User: The target is a bacterial VOC domain-containing protein, possibly just one domain of it, and the binder is an antibody Fv.

Target: MIKEIVYELDPNHIGIIIPCEIKNKIEKDSGNFFVEDKIQGVSVCFVWDESMNIFKEYITQEGRAKNYKLGYNHICFDIDTHHEMRKLHKKILKSRLGVRLTLPEPSPTKQCNIVTFYKILGLGIVEFNILD

Starting heavy chain (HC) and light chain (LC): VH: DVQLQESGPSLVKPSQTLSLTCSVTGDSVTRRYWSWIRKFPGNRLEYMGYVSLLGSINYNPSLKSRISITRDTSKNQYYLDLNSVTTEDTATYYCANHKRGYWGQGTLVTVSA VL: DIVLTQSPATLSVTPGNSVSLSCRASQSVSMDLHWYQQKSHESPRLLIKAASVRASGIPSRFSGSGSGTDFTLSINSVETEDFGMYFCQQYFKRHITFGGGTKLEIK

This is the structural model for those sequences.
């Protein structure tokens, strides 16, 4: 099952859409600062979550994210190679449970390398970070 | 609790193949990145290679012609073979998960006539 | 390959004083950097993961900072058990590399 394959992957981060007005509270509570992404017109802050043992990527609800719902947006997993990503892509399509939303492209954030987004039924928006 | 334990010979002759086993307990060899790292006399650490959770292999280019990393999912083990060793391969060999930062105890392998 | 340069190579300190150890990457590794302590005859001990996250059981006198290319490990009020080798490791892409280490010794 495609869900079993994805759940076994190595997680990178969870993307979370936040209201712009709480940026200062997040900076104060975490000790980290938002960085502007001028390409997407948002601000982004990565904060470690001890209970989930993963980074949260806080994204301001502005620019290209203006119409996104607040809260959980996506989960990102690491994929070792483009070859493995191509194999996973074929499995996702064969399952008829998902579609690719973006072609692999350099990440606008410094946290990731080459990223591609999918919508997968039952999982929502899933980002894959390709390491090679 | 995840534990990594290296096993294999402590003495290998030049030109032979160094073969080591890492036994993994508390996690699956198919769920993580599993690496081999060695420490030379003089405290220099060298990444040797890894096997990914999906089975892809990455080797340090300096070792590419002589190294092989494999795994056995039924035994929950992964392996290092280093061919054509010389005295310069004398080191403490560690199995590790380099992304999560945990290591085995290490095993000293001496390459000597 | 991403080269990690640690400085100084040796750092002498009187217990109770604070120190900072440097790790500089030849290209950005984002936050994908670990700090380890290694004492004689022991395996490396993870101190700081992901540049700034203290590993479980590590005393609060250890802290990490930085992202991209410049990283710092700080030890406030060095204790006698803190002497030994310190290494940085990056894992940003597939090519894993280590710094050359900093030896922390008693002054």
């Amino acid at each position: 099952m495609i869900k079993e394959i994805v759940y076994e992957l190595d997680p990178n981060h969870i993307g979370i859409i936040i209201p712009c007005e709480i940026k200062n509270k997040i900076e104060k509570d975490s000790g980290n600062f938002f960085v502007e992404d001028k390409i997407q017109g948002v601000s982004v802050c990565f904060v470690w979550d001890e209970s989930m043992n993963i980074f949260k990527e806080y994204i301001t609800q502005e620019g290209r994210a203006k119409n996104y719902k607040l809260g959980y947006n996506h989960i990102c997993f690491d994929i070792d190679t483009h070859h493995e990503m191509r194999k996973l892509h074929k499995k996702i399509l064969k399952s008829r449970l998902g579609v690719r939303l973006t072609l692999p492209e350099p990440s606008p954030t410094k946290q990731c390398n080459i990223v591609t987004f999918y919508k997968i039924l039952g999982l929502g928006i899933v980002e894959f970070n390709i390491l090679d | 609790d995840v534990q990594l334990q290296e096993s294999g010979p402590s003495l290998v002759k030049p030109s032979q193949t160094l073969s080591l086993t890492c036994s993994v307990t508390g996690d699956s060899v198919t769920r993580r990145y599993w690496s081999w790292i060695r420490k030379f006399p003089g405290n220099r650490l060298e990444y040797m290679g890894y096997v990914s959770l999906l089975g892809s292999i990455n080797y340090n280019p300096s070792l590419k012609s002589r190294i092989s990393i494999t795994r056995d999912t039924s035994k929950n083990q992964y392996y290092l073979d280093l061919n054509s060793v010389t005295t310069e391969d004398t080191a403490t060999y560690y199995c590790a998960n380099h992304k999560r930062g945990y290591w085995g105890q290490g095993t000293l392998v001496t390459v000597s006539a | 390959d991403i080269v990690l340069t640690q400085s100084p190579a040796t750092l002498s300190v009187t217990p109770g004083n604070s120190v900072s150890l440097s790790c500089r990457a030849s290209q950005s590794v984002s936050m994908d950097l670990h700090w380890y302590q290694q004492k004689s005859h022991e395996s490396p001990r993870l101190l700081i993961k992901a540049a700034s996250v203290r590993a479980s059981g590590i005393p609060s006198r250890f802290s990490g900072s930085g992202s991209g290319t410049d990283f710092t490990l700080s030890i406030n009020s060095v204790e006698t058990e803190d002497f030994g080798m310190y290494f940085c490791q990056q894992y940003f892409k597939r090519h894993i590399t280590f710094g050359g280490g900093t030896k922390l010794e008693i002054k």

What is the site like?

Expert: It combines acidic residues (E8, D10, D78, D80, E84) with hydrophobic ones (L9, W48, F55, L131). Numbering runs sequentially along each chain, and residues without HC or LC belong to the target. All structures and binding effects here are computed, not measured.

User: HC R31 forms a salt bridge with E8, and HC S56 hydrogen-bonds to D80 and E84. Is the HC R31→H/S56→F variant a weaker or stronger partner?

Expert: Much weaker, the predictions suggest, and no reliable complex emerges. Histidine is mostly uncharged and phenylalanine has no hydroxyl, so either could forfeit polar contacts.

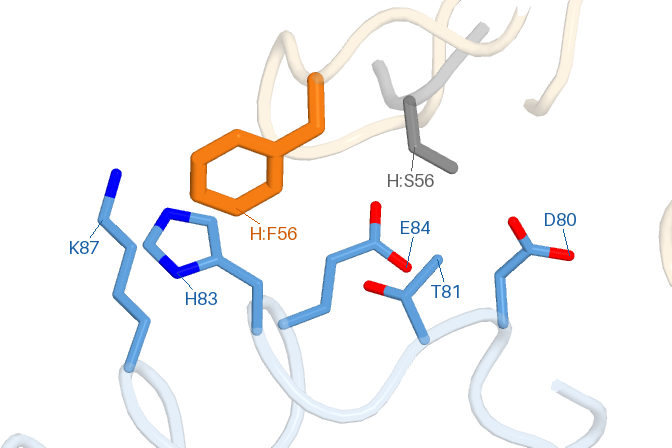
HC S56→F near D80 and E84, with the old side chain gray, the new one orange and target residues blue. Only one of the repeated predictions is pictured each time, with dashes for its possible hydrogen bonds; only those that persist from model to model count as bonds in the text.

User: HC Y33 rests against D10 and D80, LC M31 against F46 and F55, and LC F92 grazes K110 and Q111. Is complex formation favoured by HC Y33→H with LC M31→L/F92→Y?

Expert: Strongly disfavoured, in the model, with no clear binding position. A smaller ring at HC 33 or branching at LC 31 might spoil the packing, but no mutation can be singled out.

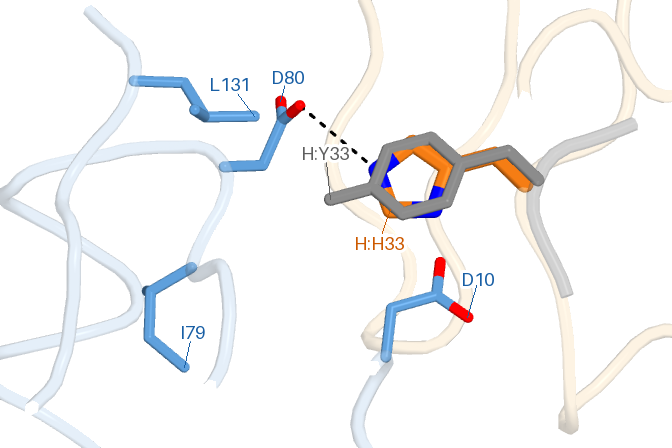
HC Y33→H beside D10 and D80.

User: HC L53 touches L9. Is HC Y33→H/L53→M with LC F92→L neutral for binding?

Expert: No, it's predicted to be very detrimental, leaving the arrangement uncertain. HC Y33→H recurs, which casts suspicion on it without isolating it.

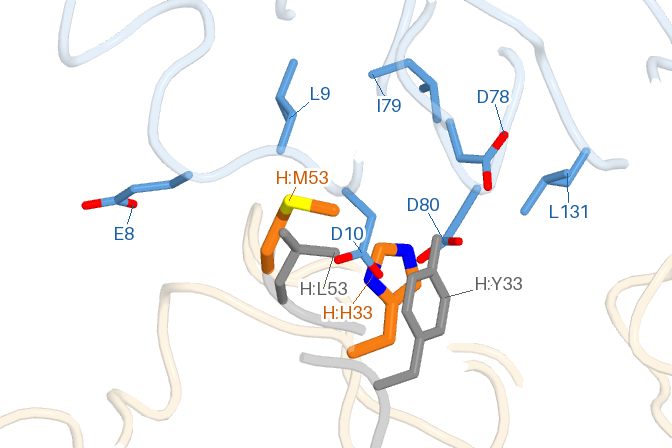
HC Y33→H/L53→M near L9, D10 and D80.

User: HC R32, in CDR-H1, and HC I57, in CDR-H2, make no lasting target contact. Does HC R32→G/I57→L give a weaker or stronger partner?

Expert: Stronger, by prediction, and it becomes the current lead. Neither new residue engages the target, so contacts don't explain the gain. Either might help neighbouring residues settle into place.

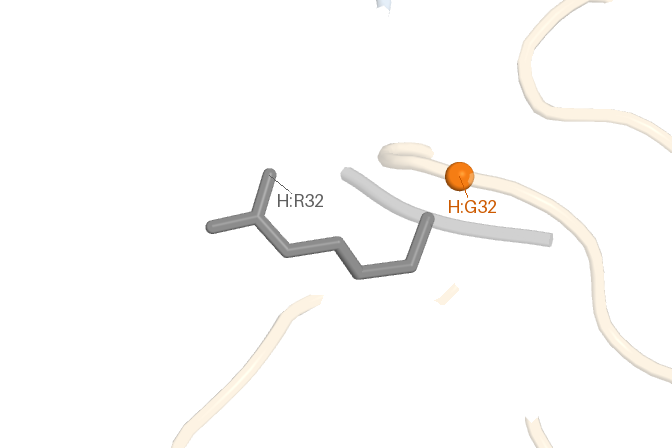
HC R32→G, with no target residue close enough to draw.

User: In that lead, HC G32 makes no steady contact, HC S52 sits against D80, and LC M31 meets F46 and F55. Do HC G32→L/S52→R and LC M31→F favour the complex?

Expert: They heavily disfavour it, as computed, and no dependable placement is found. Each adds bulk, so crowding is plausible, though its source is unclear.

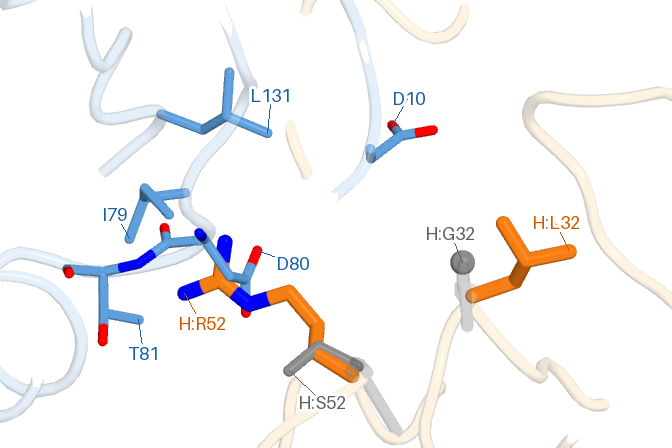
HC G32→L/S52→R overlaid on the earlier design's pose, near D10 and D80.

User: LC F92, in CDR-L3, only brushes K110. Is LC F92→L alone neutral?

Expert: No, it's modelled as highly detrimental, without a credible complex. So faint a contact hardly explains that; the flat ring may instead support the loop's shape. This mutation could also account for the earlier loss in the variant containing it.

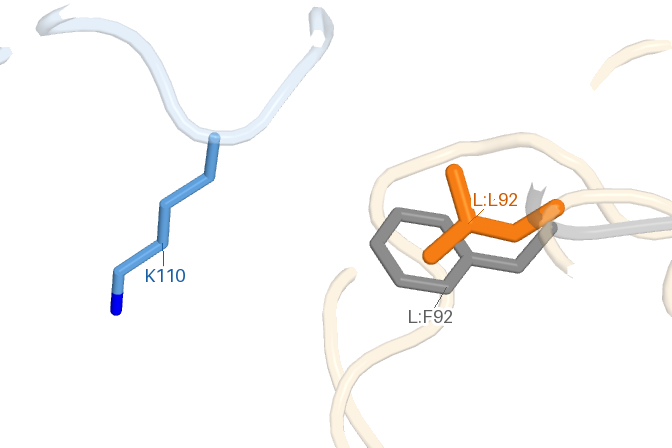
LC F92→L overlaid on the earlier design's pose, near K110.

User: HC R31 pairs with E8, and HC S52 lies against D80. Is the HC R31→Y/S52→R variant weaker or stronger?

Expert: Far weaker, it appears from the model, with its position unresolved. Tyrosine cannot keep the salt bridge, and arginine may not fit where serine does. Either could be responsible.

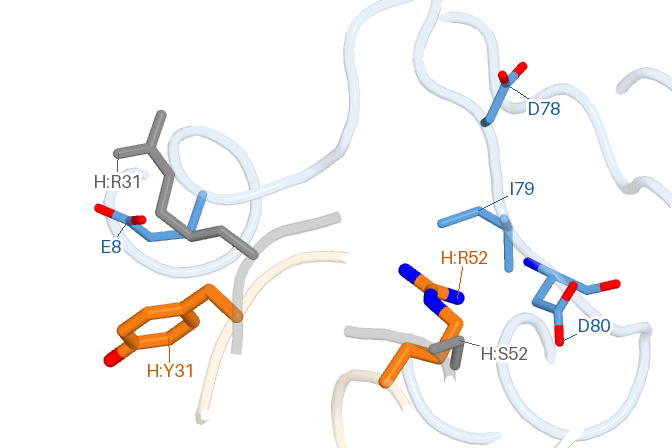
HC R31→Y/S52→R overlaid on the earlier design's pose, near E8 and D80.

User: Is complex formation favoured by HC R31→G/Y33→K/S52→L, at positions touching E8, D10 and D80?

Expert: It's predicted to be sharply disfavoured, and no convincing pose remains. Lysine offers the acids a positive charge, but that apparently cannot offset the combined loss of an arginine, an aromatic ring and a small polar side chain.

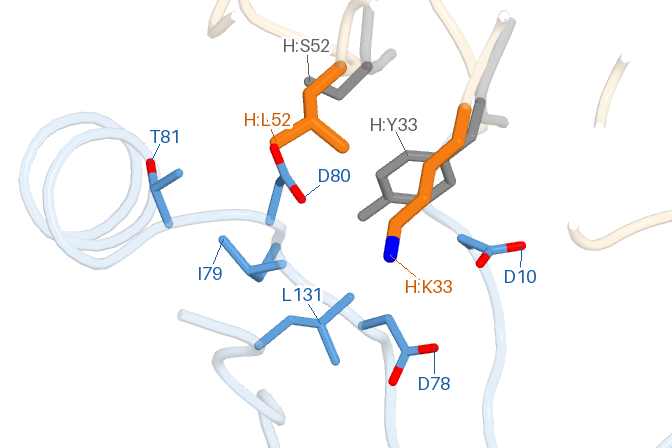
HC Y33→K/S52→L overlaid on the earlier design's pose, near D10, D78 and D80.

User: HC K99, in CDR-H3, forms salt bridges with D10 and D78. LC R94 pairs with D80 and lies along L131 and D132. Is HC K99→L with LC R94→S neutral?

Expert: No, the computed effect is severely detrimental, with no trustworthy complex. Removing both charges probably leaves the acidic cluster short of partners, though their separate contributions are unknown.

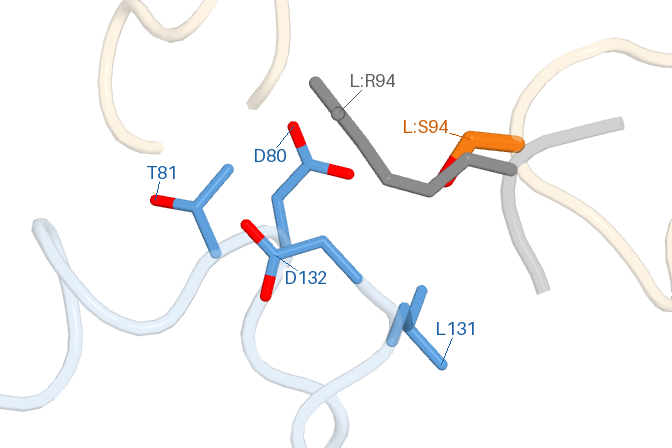
LC R94→S overlaid on the earlier design's pose, near D80, L131 and D132.

User: In the current lead, HC S56 hydrogen-bonds to D80 and touches E84. Does HC S56→P make a weaker or stronger partner?

Expert: A much weaker one is predicted, with no settled orientation. Proline has neither a hydroxyl nor a backbone NH to offer these acids. Phenylalanine also lacks the hydroxyl, so both variants suggest a need for a small hydrogen-bond donor.

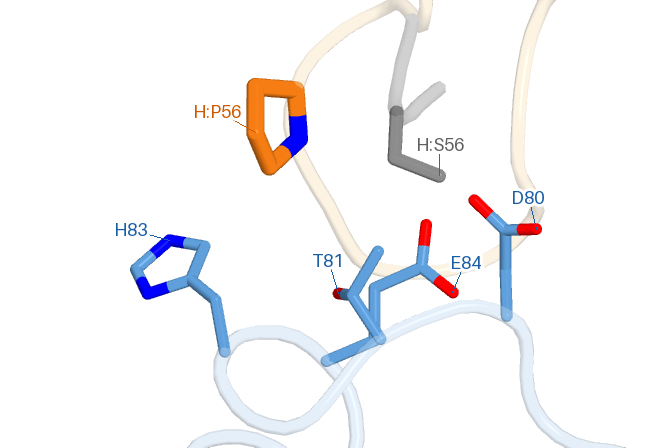
HC S56→P beside D80 and E84.

User: Does HC S52→R on its own, at that contact with D80, favour or disfavour the complex?

Expert: It greatly disfavours it in the predictions, which yield no reliable pose. Despite the attractive charge, there is probably too little room. That fits the leucine variant too, and could suffice to explain both earlier losses involving this arginine.

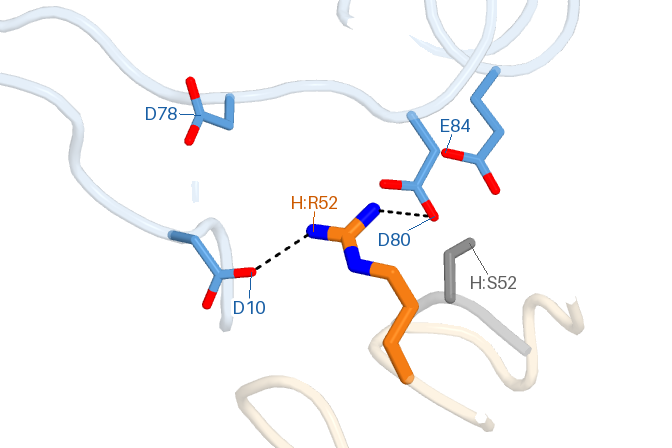
HC S52→R among D10, D78, D80 and E84.

User: Is HC L53→P, at the CDR-H2 contact with L9, a neutral change?

Expert: No, it's predicted to be beneficial, and becomes the current lead. Proline still rests on L9. HC T30 gains a hydrogen bond to E8, while HC R31 loses its salt bridge there and LC S30 loses its hydrogen bond to Q111. Proline may stiffen the loop while keeping the nonpolar contact.

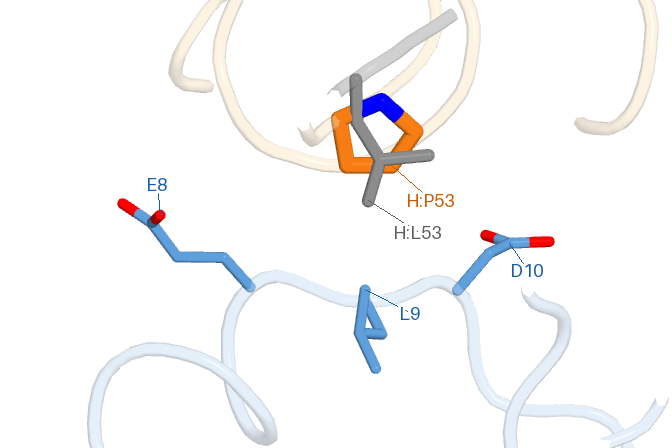
HC L53→P near E8, L9 and D10.

User: HC Y50 touches and hydrogen-bonds to D80, and LC K93 does the same with N113. Is the variant with HC Y50→E and LC K93→E weaker or stronger?

Expert: Far weaker, as modelled, with no well-defined complex. Both swap a hydrogen-bond donor for a negative charge. Repulsion between HC E50 and D80 is plausible, but neither mutation is isolated.

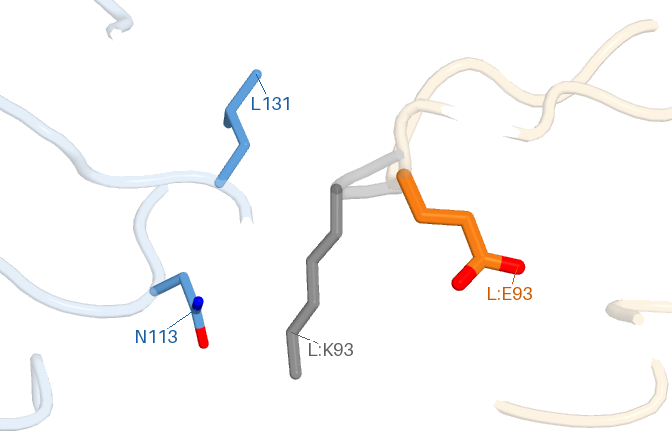
LC K93→E near N113 and L131.

User: LC F92 skims K110, while LC H95 and LC I96 have no persistent target contact. Is complex formation favoured by LC F92→H/H95→D/I96→V?

Expert: Favoured, according to the model, so this becomes the current lead. LC H92 still only skims K110, and the other two stay out of contact. HC R31 now leans on E8, and HC S56 trades its hydrogen bond to D80 for packing. These shifts don't clearly explain the gain, and no mutation earns sole credit. Histidine does keep the flat ring that leucine lacks, as does tyrosine, whose variant may suffer from its other mutations.

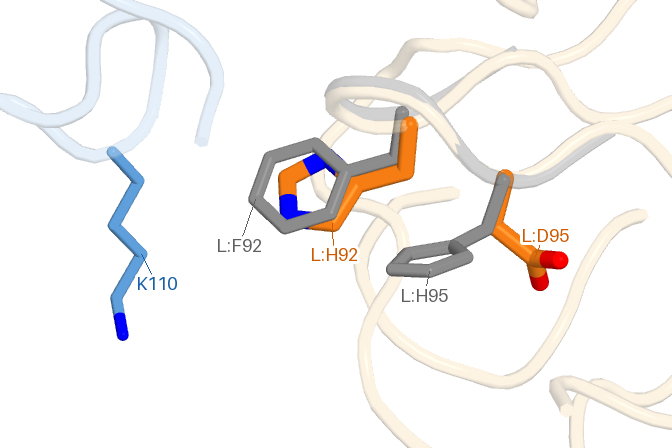
LC F92→H/H95→D near K110.

User: Which design is best overall?

Expert: That last variant, carrying HC R32→G/L53→P/I57→L and LC F92→H/H95→D/I96→V. It is predicted to bind far better than the start, with a confidently modelled interface.

Final sequences: VH: DVQLQESGPSLVKPSQTLSLTCSVTGDSVTRGYWSWIRKFPGNRLEYMGYVSPLGSLNYNPSLKSRISITRDTSKNQYYLDLNSVTTEDTATYYCANHKRGYWGQGTLVTVSA VL: DIVLTQSPATLSVTPGNSVSLSCRASQSVSMDLHWYQQKSHESPRLLIKAASVRASGIPSRFSGSGSGTDFTLSINSVETEDFGMYFCQQYHKRDVTFGGGTKLEIK

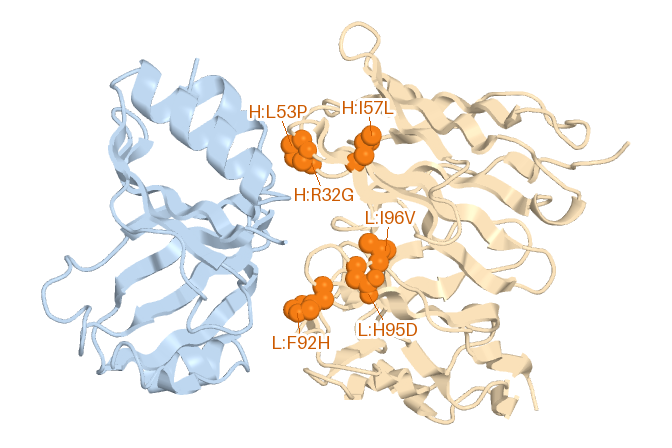
The whole final complex, with the target pale blue, the binder pale orange and side chains that differ from the start as orange spheres.

User: What does this target want from a binder?

Expert: The predictions favour positive charges and hydrogen-bond donors around its acids. HC K99 pairs with D10 and D78, HC R100 with D10, and LC R94 with D80. Tyrosines at HC 33 and 50 pack and hydrogen-bond at D80, while small serines at HC 52 and 56 fit beside D80 and E84. HC T30 and HC R31 meet E8, and LC K93 hydrogen-bonds to N113.

Nonpolar side chains suit the hydrophobic patches: HC P53 and HC L54 on L9, and LC A50 and LC V53 on the W48 and F55 surface. A flat ring seems preferred at LC 92.

The clearest changes to avoid are arginine at HC 52, proline at HC 56 and leucine at LC 92. Combined mutations also caution against removing the positive charges or adding acids facing the site. The predicted gains come from keeping the polar core and adjusting loop residues around it.